The target is a MoaF-related domain-containing protein from Nocardia.

Target sequence: MKRISTLVTATAVVALNLAGCSSATAGPETTPYGGHFIAKIDNGVVFDLRFTPDGKQLTYRYLAGGHGEETVDPVIAKVGGQTYLITWFEPKTGFTVSHVENYTDHKVDLTWSYTRPDGTHALDLHTATIETAE

Starting nanobody, numbered sequentially along the chain: QVQLQESGGGLVQSGGSLRLSCAASRNIIDDYYFGWYRQAPGNQRELVASIFFGFIEEYVDSVKGRFTISRDIAENTVYLQMNSLNPEDTAVYYCKGTFTSLGKTRDYWGKGTQVTVSS

All structures and outcomes here are computed predictions, unverified by experiment.

The first mutant has threonine in place of both Ile29 (CDR1) and Phe52 (CDR2), and tryptophan in place of Glu58 (CDR2). On the target, Ile29 touches His67, Phe52 lies against Tyr114, Arg116 and Pro117, and Glu58 forms a salt bridge with Arg116. Predicted affinity is lower than for the starting design. No reliable pose emerges, perhaps because nonpolar surface and a charge pair are removed together.

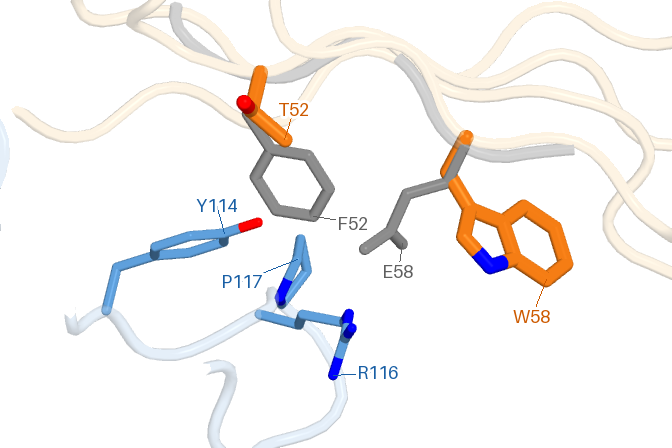
Thr52 and Trp58 overlaid on the earlier pose near the target's Tyr114, Arg116 and Pro117, with old side chains gray, new ones orange and target residues blue. Only one of the repeated predictions is pictured each time, with dashes for its possible hydrogen bonds; the discussion ignores those that don't recur across predictions.

Next come leucine in place of Phe52 and serine in place of Ile56, a CDR2 residue resting on the target's Phe95, Trp112 and Tyr114. After these mutations, predicted affinity is lower. The pose is uncertain, but small, polar serine probably covers those aromatic rings poorly.

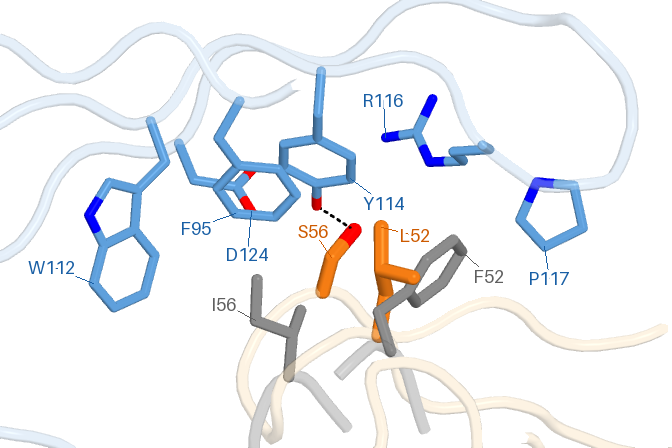
Leu52 and Ser56 near the target's Phe95, Trp112 and Tyr114.

Now take histidine in place of Tyr32 and leucine in place of Tyr33, both in CDR1, with threonine in place of Phe53 in CDR2. On the target, Tyr32 hydrogen-bonds to the Thr115 backbone and touches Arg116 and Pro117, Tyr33 meets Pro117, and Phe53 covers Thr93 and Phe95. These mutations yield a looser binder in the model. Without a dependable pose, we can only suspect lost ring packing.

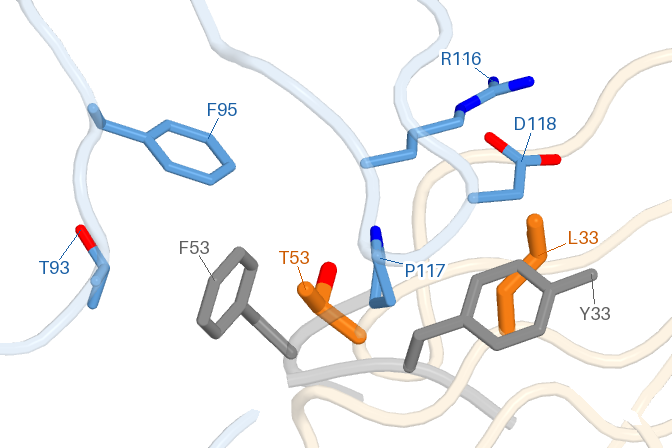
Thr53 and Leu33 near the target's Thr93, Phe95 and Pro117.

Consider aspartate in place of Gly54, a CDR2 residue grazing the target's Gly65, with tyrosine in place of Thr100 and phenylalanine in place of Thr105, neither CDR3 threonine having a steady contact. This mutant's affinity is estimated to be higher, and it becomes the best design so far. Asp54 hydrogen-bonds to the target's His67, Tyr100 lies on its Thr93 and Gly94, and Phe105 brushes its Thr115, though the binder's Tyr32 loses its hydrogen bond. Putting underused positions to work probably helps, but the credit cannot be divided.

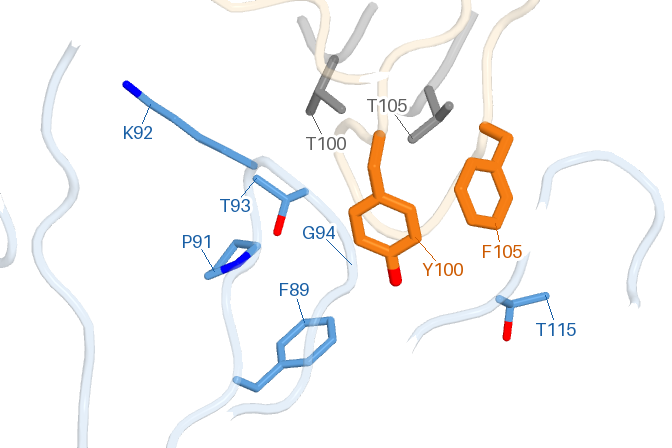
Tyr100 and Phe105 near the target's Thr93, Gly94 and Thr115, with the old binder overlaid on the new pose.

On this new base go tyrosine in place of Asp30 (CDR1), threonine in place of Tyr33 and glycine in place of Phe53. Asp30 pairs with the target's Lys92, while the two rings cover its Pro117, Thr93 and Phe95. Predicted binding is severely impaired. The model finds no convincing pose, plausibly because a salt bridge and two rings vanish at once.

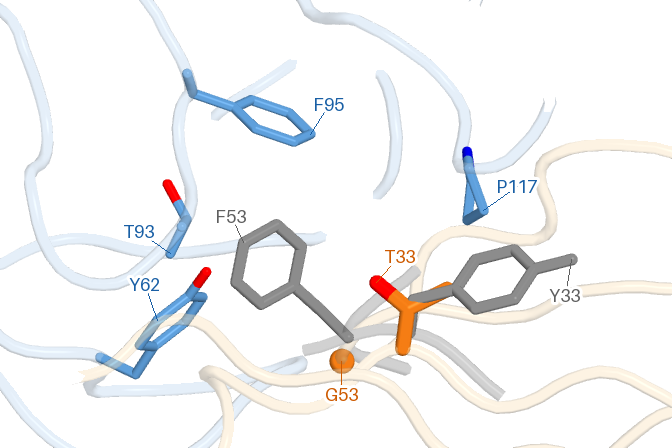
Thr33 and Gly53 overlaid on the earlier pose near the target's Thr93, Phe95 and Pro117.

Another mutant has isoleucine in place of Phe53, over the target's Thr93 and Phe95, and asparagine in place of Asp54, the partner of its His67. With both present, the nanobody is expected to bind far worse. Its placement is unresolved; isoleucine's branching near the backbone or the lost charge could be responsible.

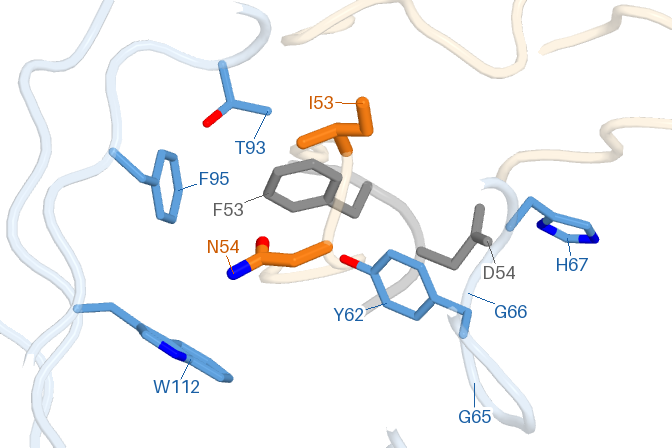
Asn54 and Ile53 overlaid on the earlier pose near the target's His67, Thr93 and Phe95.

Now try leucine alone in place of Phe53, again at the target's Thr93 and Phe95. Predicted affinity is far higher than for the best design so far, and leucine is carried forward. It keeps both partners, while the binder's Tyr32 regains its bond to the target's Thr115 backbone, Phe52 returns to the target's Pro117, and Asp54 meets the target's Gly66. A smaller hydrophobic side chain seems to let its neighbors settle better.

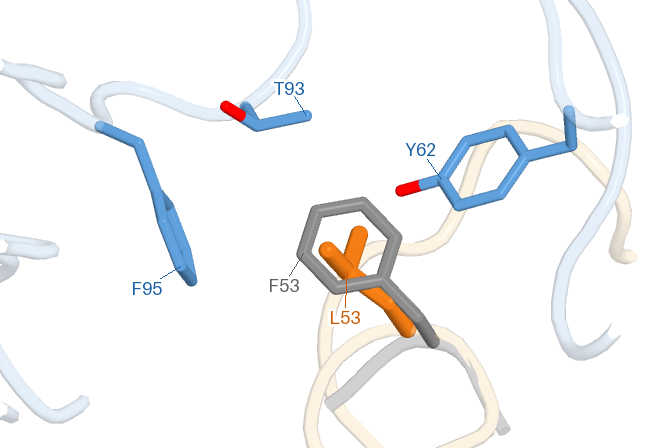
Leu53 near the target's Tyr62, Thr93 and Phe95.

The following mutant has threonine in place of both Tyr33 and Ile56, and leucine in place of Phe52. These residues cover the target's Pro117, Arg116 and the aromatic patch of Phe95, Trp112 and Tyr114. After the mutations, computed affinity is much lower. No trustworthy pose results, and shrinking all three probably leaves too little packing.

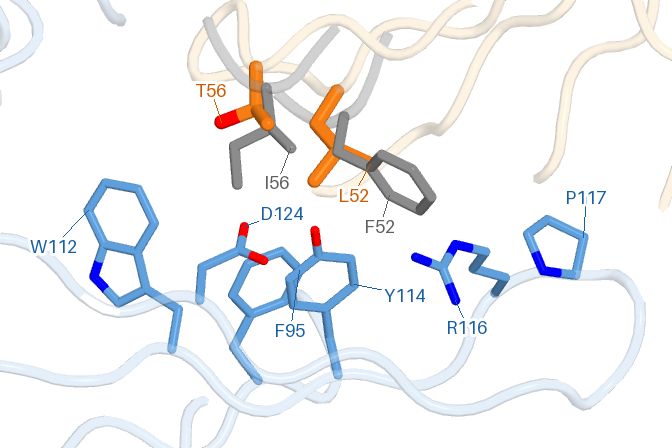
Leu52 and Thr56 overlaid on the earlier pose near the target's Phe95, Trp112 and Tyr114.

Take glutamate in place of Asp54, valine in place of Phe55 (CDR2) and alanine in place of Phe105. On the target, Asp54 engages Gly66 and His67, Phe55 contacts Val45, Tyr62 and Trp112, and Phe105 touches Thr115. These mutations yield a much looser binder in the model. The pose shifts: Glu54 misses the target's His67, Val55 reaches neither aromatic partner, and Ala105 has no steady contact. Valine is probably too short for this site, though its effect is not isolated.

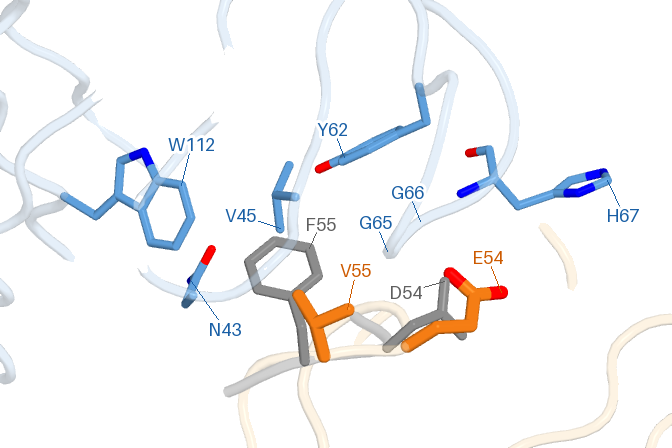
Val55 and Glu54 near the target's Val45, Tyr62, His67 and Trp112.

Next is leucine in place of Asp31, a CDR1 residue without a steady target contact. This mutant's affinity is estimated to be far lower. Leu31 makes no lasting contact either, and the binder's Tyr100 loses a contact with the target's Phe89. That hardly explains so large a drop; aspartate may help shape the loop.

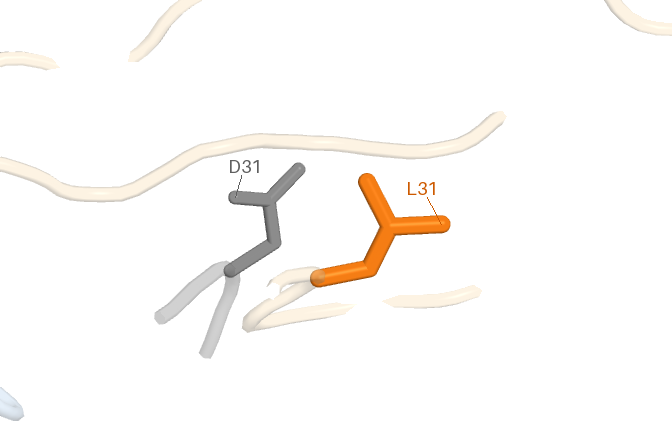
Leu31, with no target residue close enough to draw.

Consider valine in place of Tyr33, serine in place of Leu53 and tyrosine in place of Phe105. The old residues touch, respectively, the target's Pro117, its Thr93 and Phe95, and its Thr115. Modelled binding is badly impaired. The pose is undetermined, and reduced nonpolar cover at positions 33 and 53 is a reasonable suspect.

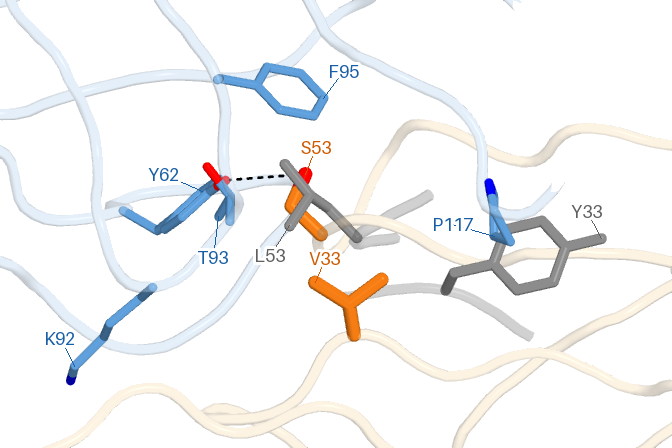
Ser53 and Val33 near the target's Thr93, Phe95 and Pro117.

Now come serine in place of Ile29, glutamate in place of Asp54 and arginine in place of Tyr100. The first two old residues meet the target's His67, and Tyr100 lies on its Phe89, Thr93 and Gly94. With these mutations, the nanobody is expected to bind much worse. Glu54 does hydrogen-bond to the target's His67 here, but Ser29 and Arg100 only skim the surface. Lost packing seems likelier to matter, perhaps with repulsion between Arg100 and the target's Lys92.

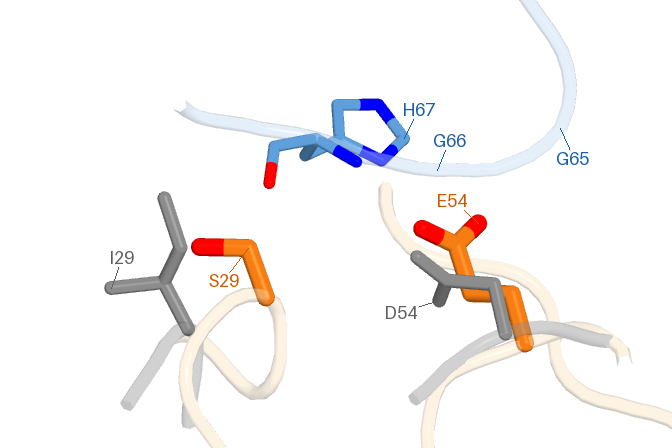
Glu54 and Ser29 near the target's Gly65, Gly66 and His67.

Within CDR3, take alanine in place of Thr98, which touches the target's Pro117, and leucine in place of Phe105, which touches its Thr115. Predicted affinity is higher, making this the best design so far. Ala98 largely withdraws from the proline and Leu105 settles onto it, while the binder's Phe52 loses that contact. Leucine may fit the proline ring better once alanine makes room, but neither mutation is tested alone.

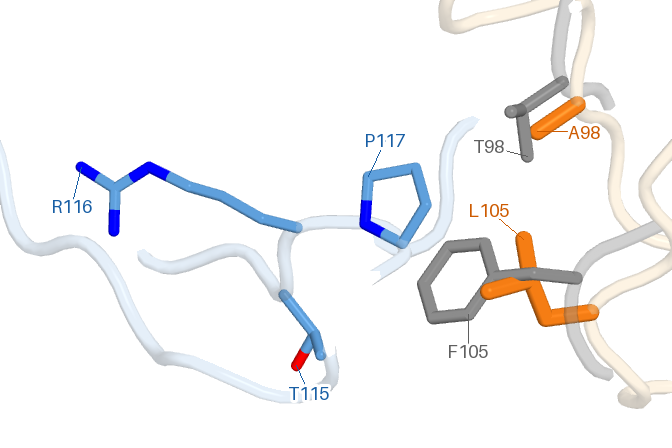
Leu105 and Ala98 near the target's Thr115, Arg116 and Pro117.

The next mutant has threonine in place of Ile29, beside the target's His67, and glutamine in place of Phe55, against its Val45, Tyr62 and Trp112. After these mutations, predicted affinity is far lower. No firm pose is found; a polar amide probably suits that hydrophobic site poorly.

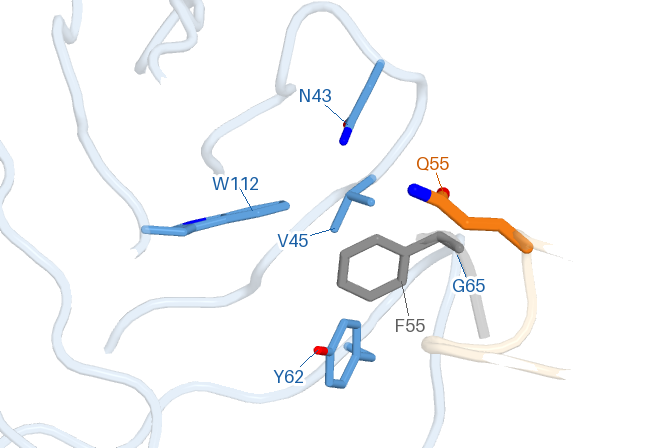
Gln55 near the target's Val45, Tyr62 and Trp112.

Try glutamine alone in place of Tyr33, which rests on the target's Pro117. This mutation yields a much looser binder in the model. Gln33 hydrogen-bonds to the target's Thr115 backbone, but the binder's Tyr32 loses its own bond there, and Leu105 leaves the proline. New polar contacts apparently cannot replace a ring against proline.

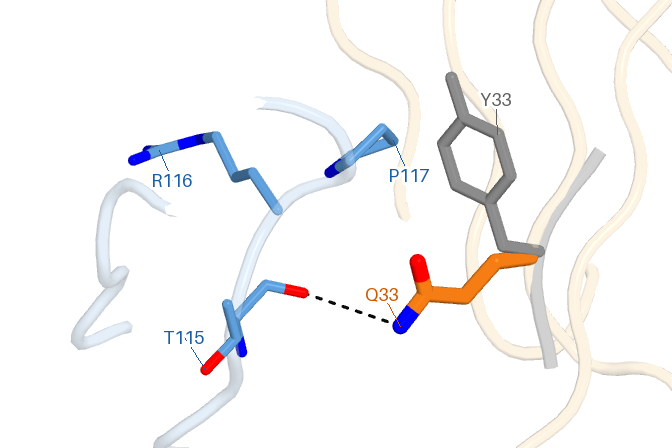
Gln33 near the target's Thr115, Arg116 and Pro117.

Then comes methionine in place of Ile56, on the target's Phe95, Trp112 and Tyr114. This mutant's affinity is estimated to be far lower. Methionine touches the same three residues, so the contacts offer no explanation. Isoleucine's stiffer, branched shape may be what matters.

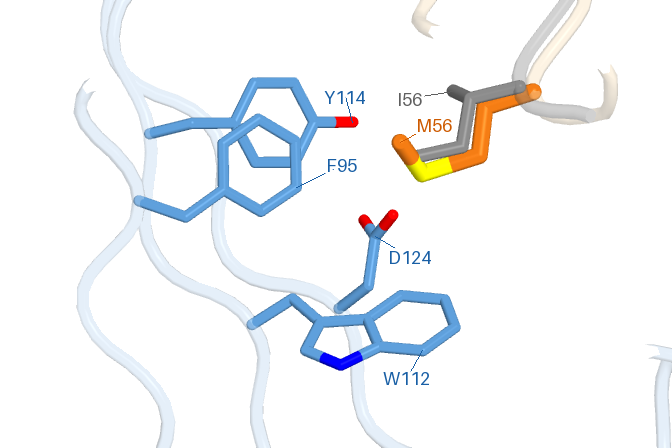
Met56 near the target's Phe95, Trp112 and Tyr114.

Consider asparagine in place of Asp54, isoleucine in place of Lys96 (CDR3) and glutamine in place of Tyr100. On the target, Asp54 hydrogen-bonds to His67's side chain and backbone, Lys96 grazes Pro117, and Tyr100 covers Thr93 and Gly94. Predicted binding is strongly impaired. Ile96 still only grazes and Gln100 stays in contact, but Asn54 loses both bonds and the binder's Tyr32 loses its own. Those missing hydrogen bonds are a likely contributor.

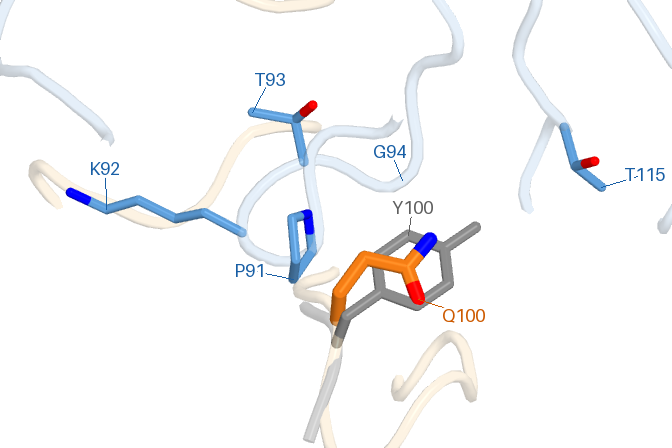
Gln100 near the target's Lys92, Thr93 and Gly94.

Now take tryptophan in place of Tyr32, tyrosine in place of Asp54 and lysine in place of Leu105. On the target, the old residues engage Thr93 and the Thr115 backbone, Gly66 and His67, and Pro117, respectively. With these mutations, the nanobody is expected to bind about as well as the best design so far, which is retained. Trp32 touches the target's Thr93 and Pro117 without the hydrogen bond, Tyr54 keeps the bond to its His67 backbone and adds its Tyr62, and Lys105 makes only glancing contact. Gains and losses may cancel.

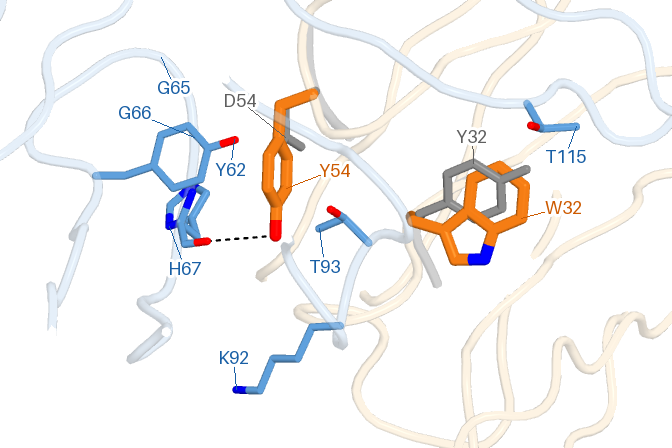
Tyr54 and Trp32 near the target's Tyr62, His67, Thr93 and Thr115.

The best design overall carries Leu53, Asp54, Ala98, Tyr100 and Leu105. It has a confidently modelled interface and is predicted to bind far better than the start.

Final sequence: QVQLQESGGGLVQSGGSLRLSCAASRNIIDDYYFGWYRQAPGNQRELVASIFLDFIEEYVDSVKGRFTISRDIAENTVYLQMNSLNPEDTAVYYCKGAFYSLGKLRDYWGKGTQVTVSS

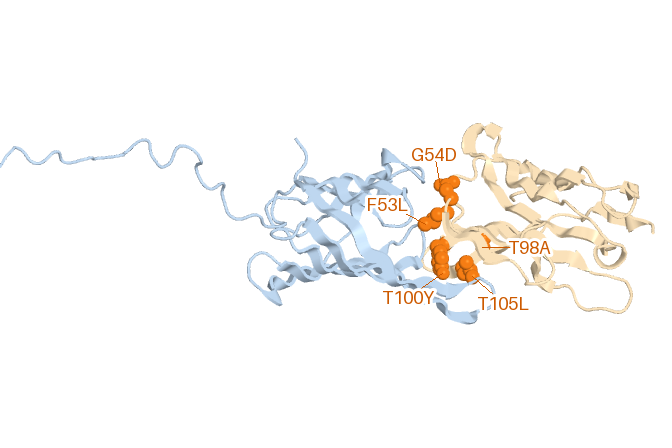
The final complex, with the target pale blue, the binder pale orange and the side chains that differ from the start as orange spheres.

For this target, the predictions favor a closely fitted hydrophobic CDR2: Leu53 over the target's Thr93 and Phe95, Phe55 against its Val45, Tyr62 and Trp112, Ile56 on its Phe95, Trp112 and Tyr114, and Phe52 on its Tyr114 and Arg116. They also favor Tyr33, and probably Leu105, against the target's Pro117. Single mutations give the firmest support, for Leu53, Ile56, Tyr33 and Asp31, the last despite having no steady contact.

Around this core, the favored design places Ile29 and framework Ile73 on the target's His67 and Tyr100 on its Thr93 and Gly94. Asp30 and Glu58 pair with the target's Lys92 and Arg116, and Tyr32 bonds to its Thr115 backbone. Position 54 appears to need a hydrogen bond to the target's His67, which aspartate supplies and tyrosine may supply too. The predictions argue against small or polar replacements in the hydrophobic core, though most were tested only in combination, and against assuming that one hydrophobic side chain can stand in for another.